Researcher: The target is an AAA domain protein from the Terrabacteria group.

Target sequence: MKKLYLITGPMGVGKTTVGKLLSNTINKTAFIDGDWCIDIHPFIGNKETKGMAINNIIHMIRNYYHCSECNQIVLSWVMSINTVNKIMLSVSDLDLEIYNISLICDKESLAKRWHNDMKTEWRINELLEQSIQSIKSYNDRETSHVIDTSNLLPEQVVELIISKSY

Starting minibinder sequence: MKSRRERRKERKLLRAADKLGRILFYNDLLGEAMIGADPEAERVFLRIYGRITEKFLREVEEILSE

In silico complex, binder last:
């Protein structure tokens, strides 16, 4: 059975780093960054373009699923419960084992990671404050496997995801 | 025909608008992740939203005054 890993969490928690590392650790694994799926110019984020992004993600999952060189698919994106559920429902006809994973960390760790090596103009302090506020909602998700990454390296987080033999 | 100075201002305004659009989109995604619970979370969200928009209005004013 092919596997789908849905990796979400506060902006800046390390979803892309963990997702890329996971996909590079497991053989025949595809990686999807949700941000690729709305990269239009000028950037306009609204209900229509978010819907477009979700549709692009679903199409990529389906195309990878039908490829014999892809046994696992990894998606990293900031997602609400409703967005996760929409993606899961839209691929429910596929024979996928789905791992719904929420990465969290404490606010001090998040602030440190916010200023990592990759600088972007939209990682402003106000957005960091909002991301910190979102930690609790990810921590409270009963429908996902919650991983506290506050004292873990990305490699250790990936080991937990894989060895979650379970 | 537009001057070089006018074209430079337009490019700066486009970059500012692009940045604002991205920031507001991610703020909305984070807000959606928090939704359903706490009136205090909604107040904090609206306050942060207001600070973001005010910050970008000042940036636009600076570009226009160049």
């Amino acid at each position: 059975m092919k596997k789908l890993y849905l990796i979400t969490g506060p902006m800046g928690v390390g979803k892309t780093t963990v997702g890329k590392l996971l996909s590079n650790t497991i053989n025949k694994t595809a990686f999807i960054d949700g941000d690729w799926c709305i990269d239009i110019h000028p950037f306009i984020g609204n209900k229509e373009t978010k819907g477009m992004a979700i549709n692009n993600i679903i199409h990529m999952i389906r195309n990878y699923y039908h490829c014999s060189e892809c046994n696992q698919i990894v998606l990293s994106w900031v997602m609400s419960i409703n967005t996760v559920n929409k993606i899961m429902l839209s691929v429910s006809d596929l024979d996928l084992e789905i791992y719904n994973i929420s990465l969290i960390c404490d606010k001090e760790s998040l602030a440190k990671r916010w200023h990592n090596d990759m600088k972007t103009e939209w990682r402003i302090n106000e957005l960091l404050e909002q991301s910190i506020q979102s930690i609790k909602s990810y921590n409270d998700r009963e429908t996902s496997h919650v991983i506290d990454t506050s004292n873990l390296l990305p490699e250790q987080v990936v080991e937990l995801i894989i060895s979650k033999s379970y | 025909m537009k001057s070089r100075r006018e074209r430079r201002k337009e490019r700066k305004l486009l970059r500012a608008a692009d940045k604002l659009g991205r920031i507001l989109f991610y703020n909305d995604l984070l807000g959606e992740a928090m939704i359903g619970a706490d009136p205090e979370a909604e107040r904090v969200f609206l306050r942060i939203y207001g600070r973001i928009t005010e910050k970008f209005l000042r940036e636009v004013e600076e570009i226009l005054s160049e």

Modeller: All structures and changes in binding discussed here are computed predictions, unconfirmed by measurement.

Researcher: What does A33V do, in the binder's first helix?

Modeller: It scores above the starting design and becomes the current lead. Alanine packs against target Y138 and makes a backbone hydrogen bond to S137. Valine drops that bond but keeps Y138, perhaps filling the space beside the ring better. Binder R51 also gains a salt bridge to target E126.

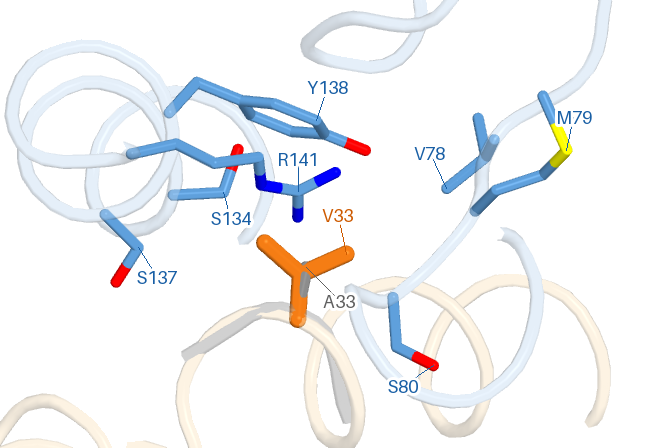
A33V near target S137 and Y138, with the old side chain gray, the new one orange and target residues blue. In every panel, a dashed line is a polar contact in that particular model; the text counts only contacts that most of the models share.

Researcher: And K55I, in the second helix?

Modeller: That design scores far below the current lead. Lysine forms a salt bridge with target E126. Isoleucine still touches the glutamate but cannot pair with its charge, which probably accounts for the drop.

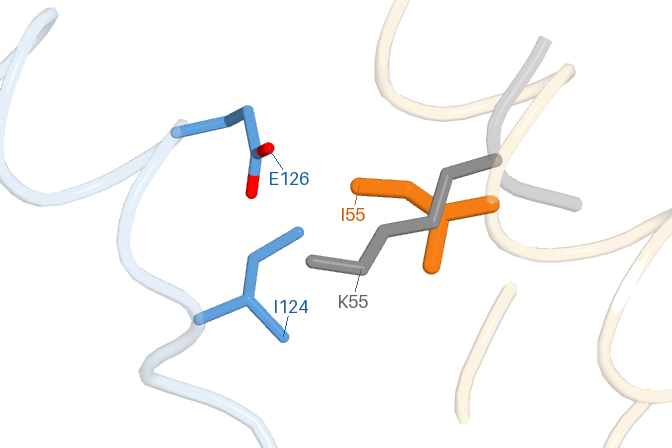
K55I beside target I124 and E126.

Researcher: What if binder position 33 grows again, with V33I?

Modeller: It scores far below the valine version. Isoleucine keeps target Y138 and also reaches M79 and S80, while contacts shift elsewhere. The site may have room for valine but no more, so added contact need not mean a better fit.

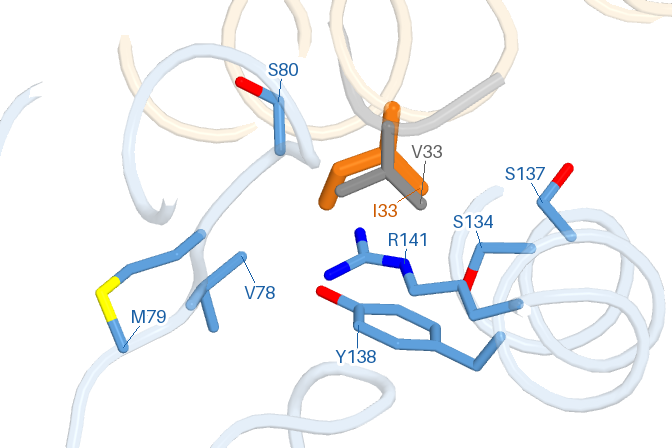
V33I among target M79, S80 and Y138.

Researcher: How does R22K fare, in the first helix?

Modeller: It scores about level, so the current lead keeps arginine. Both side chains lie against target F43 and W122, suggesting that either long, positively charged residue suits these aromatic rings.

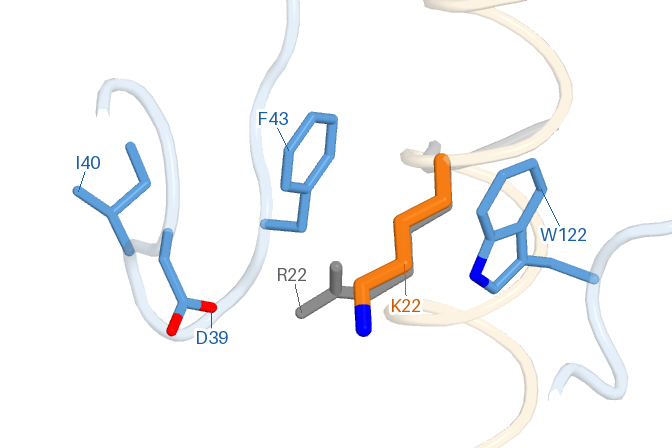
R22K with target D39, F43 and W122.

Researcher: And lysine next door, I23K?

Modeller: This one scores far below the current lead. Isoleucine nestles against target W122, I124 and L127, whereas lysine keeps W122 and I124 but loses L127. A flexible, charged side chain is probably a poor match for this hydrophobic patch.

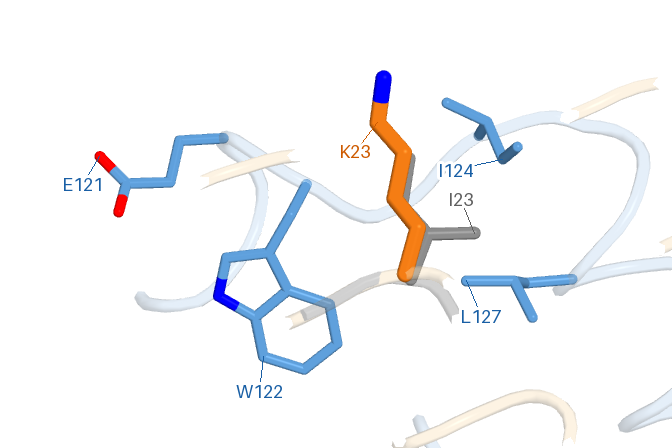
I23K beside target W122, I124 and L127.

Researcher: What about A37L, in the binder's loop?

Modeller: The design scores much the same and is not kept. Alanine only grazes target S137, and leucine just brushes that residue and I81, apparently too lightly to matter.

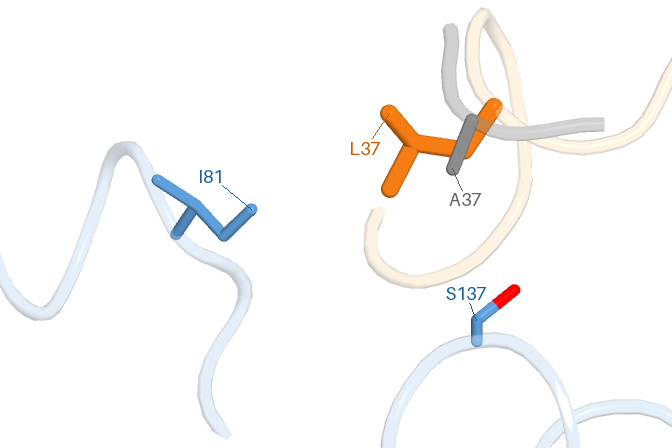
A37L near target I81 and S137.

Researcher: And A37R at the same spot?

Modeller: It too scores on a par with the current lead, so alanine stays. Arginine does rest against target I81, but this new contact at the edge of the interface brings no net predicted gain.

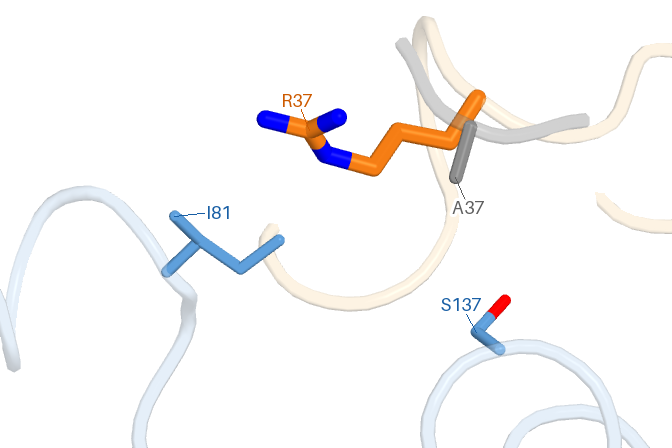
A37R near target I81 and S137.

Researcher: Back in the first helix, what happens with F25E?

Modeller: It scores far below the current lead. Phenylalanine sits against target I38, F43, G45 and K50. With glutamate, the binder cannot be placed reliably, so its new contacts are unknown. Replacing the ring with a charge likely removes a hydrophobic anchor, even with a target lysine nearby.

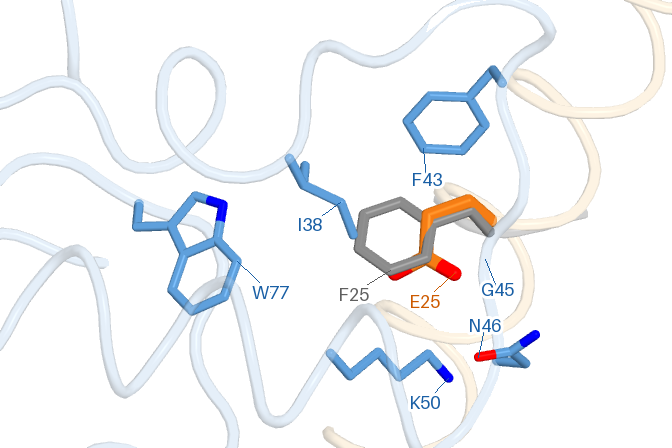
F25E with target I38, F43, G45 and K50.

Researcher: How about L30F, further along that helix?

Modeller: The design scores far below the leucine version. Leucine touches target M11, Q130 and S131, and phenylalanine adds L127 and S134. However, binder V33 loses target Y138, so the ring may be too bulky to let the helix settle.

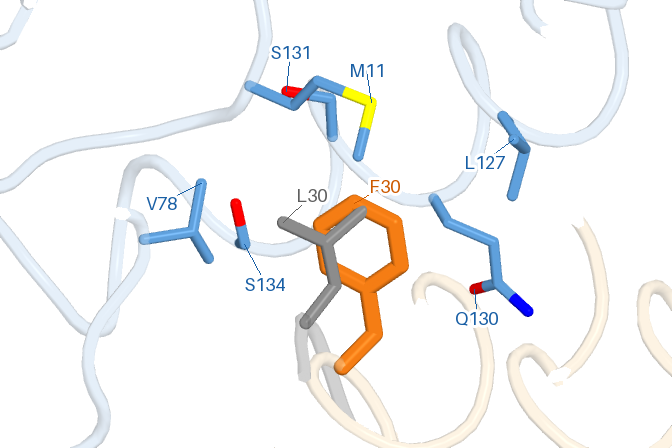
L30F among target M11, L127, Q130, S131 and S134.

Researcher: What does I52K do in the second helix?

Modeller: It scores far below the current lead. Isoleucine rests on target E126, while lysine adds a salt bridge to it and reaches I124. Meanwhile, binder I23 loses target L127 and binder F25 loses target K50. The extra charge pair may come at the cost of the first helix's fit.

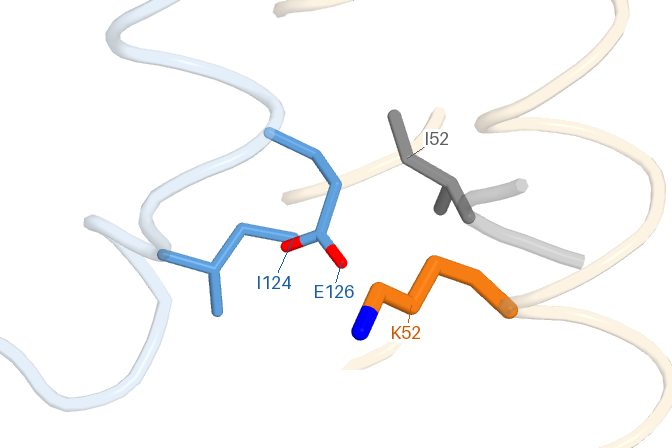
I52K beside target I124 and E126.

Researcher: And L30V, in the first helix?

Modeller: This design scores above the current lead and replaces it, carrying A33V along. Valine gives up leucine's contacts with target M11 and S131, keeping only Q130. Elsewhere, binder V33 gains target S80 and binder F45 gains a backbone hydrogen bond with target Q130, though other contacts disappear. Those changes also occur in poorer designs, so they do not explain the gain alone. The order of valine, then leucine, then phenylalanine suggests a cramped site.

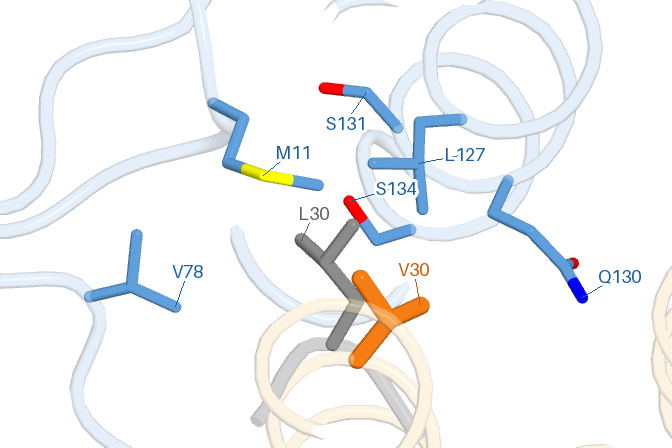
L30V among target M11, Q130 and S131.

Researcher: What comes of V44L, in the second helix?

Modeller: It scores far below the new lead. Both residues touch target Q133, but with leucine, binder F45 loses its hydrogen bond with target Q130 and binder V33 loses target S80. The longer side chain may nudge the binder out of position, although contacts gained elsewhere leave the cause unclear.

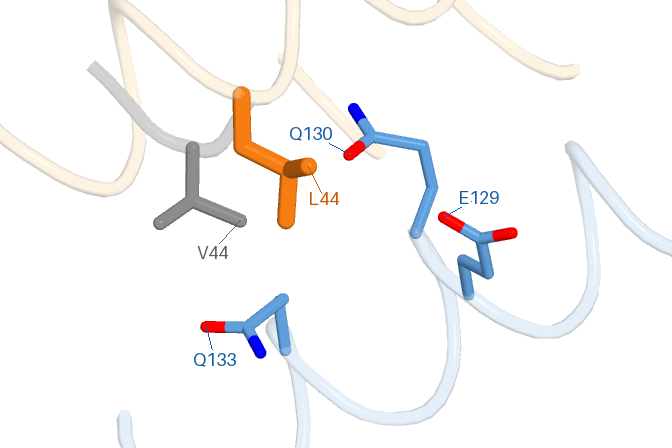
V44L beside target E129, Q130 and Q133.

Researcher: And D18S, in the first helix?

Modeller: That scores far below the current lead. Aspartate hydrogen-bonds to the backbone of target F43, and the serine design has no dependable predicted placement. Shorter and uncharged, serine may be unable to hold that bond.

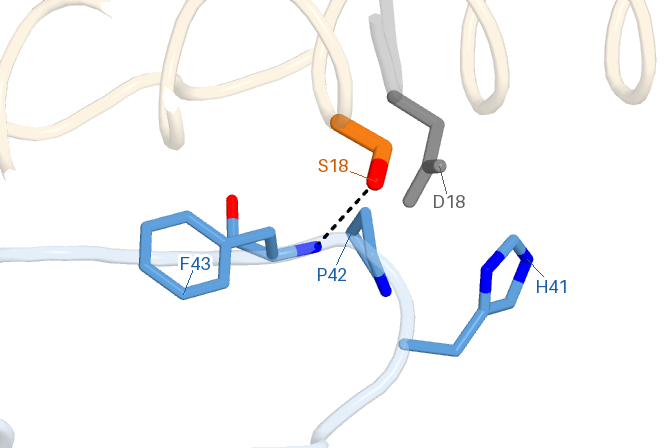
D18S near target H41, P42 and F43.

Researcher: What about F45E, in the binder's second helix?

Modeller: The design scores far below the current lead. Phenylalanine lies against target Q130, with a backbone hydrogen bond between them. Glutamate leaves the binding arrangement uncertain. The ring may support both that contact and the packing of the binder's own helices, a role a charged residue would fill poorly.

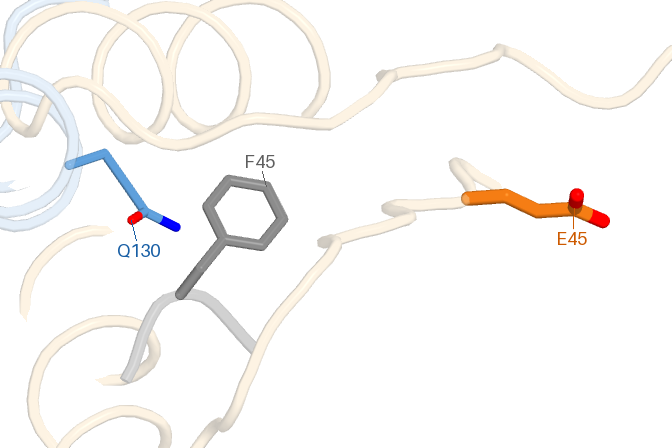
F45E beside target Q130, with the variant superimposed on the earlier design's pose.

Researcher: How does R47K do, in the same helix?

Modeller: It scores about even, and arginine stays. Neither residue makes lasting contact with the target, and the substitution preserves the charge, which fits the lack of change.

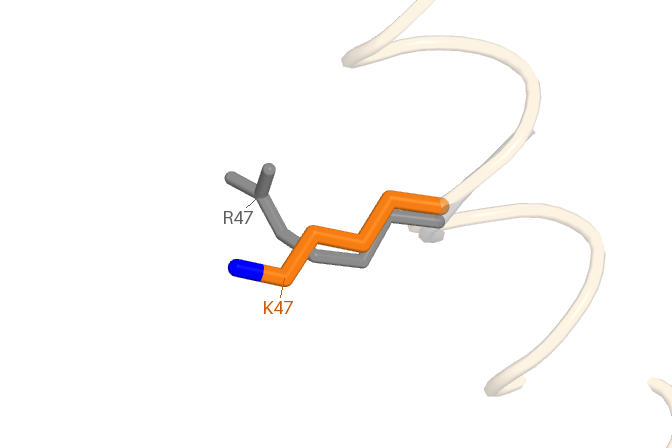
R47K, with no target residue close enough to draw.

Researcher: And A37N, in the loop?

Modeller: It scores below the current lead and is not kept. Neither alanine nor asparagine consistently touches the target here, though binder Y26 loses its contact with target L127. The local contacts do not explain the drop, especially as leucine and arginine were tolerated in the earlier lead.

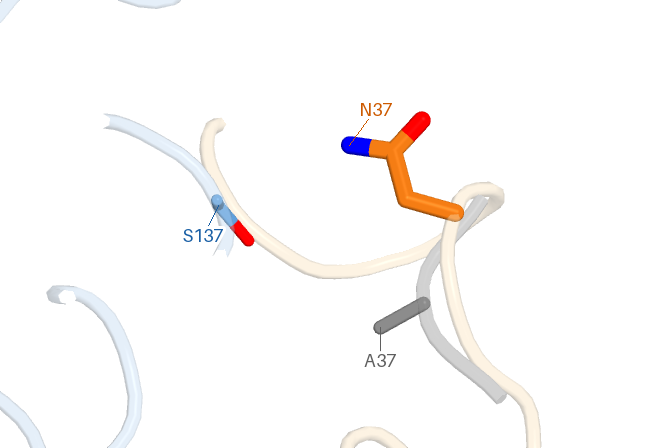
A37N near target S137.

Researcher: Which design is best overall?

Modeller: The one combining A33V and L30V. It scores above the starting design, and its interface is predicted with confidence.

Final sequence: MKSRRERRKERKLLRAADKLGRILFYNDLVGEVMIGADPEAERVFLRIYGRITEKFLREVEEILSE

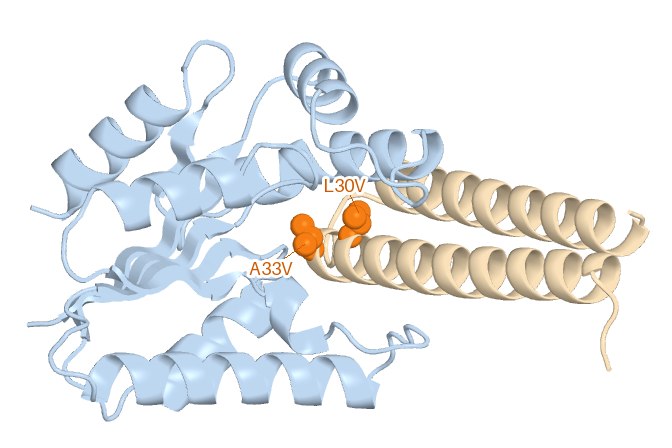
The final complex, with the target pale blue, the binder pale orange and the side chains of substitutions A33V and L30V as orange spheres.

Researcher: What does this target want from a binder?

Modeller: The predictions favor hydrophobic anchors on the first helix: binder I23 against target W122, I124 and L127, and the ring of binder F25 against target I38 and F43. On the second helix, they favor aromatic F45 by target Q130 and nonpolar I52 by target E126. Charged replacements at all four positions fare much worse.

They also favor specific polar partners: aspartate at binder position 18 for the backbone of target F43, and lysine at binder position 55 for target E126. In the final model, binder Y26 and N27 hydrogen-bond to target D35 and Q130, respectively. Binder E32 pairs with target K50, and binder R51 with target E126 and E129. Those four binder residues were not varied, so their importance is untested.

Size matters at binder positions 30, 33 and 44, which face target Q130, Y138 and Q133. Valine is the best residue tried at each, and larger side chains are best avoided even when they touch more of the target. Binder positions 22 and 47 accept arginine or lysine, while position 37 offers no predicted gain and disfavors asparagine. Overall, the predictions favor compact side chains in these apparently tight spots, with the hydrophobic anchors and polar pairings left intact.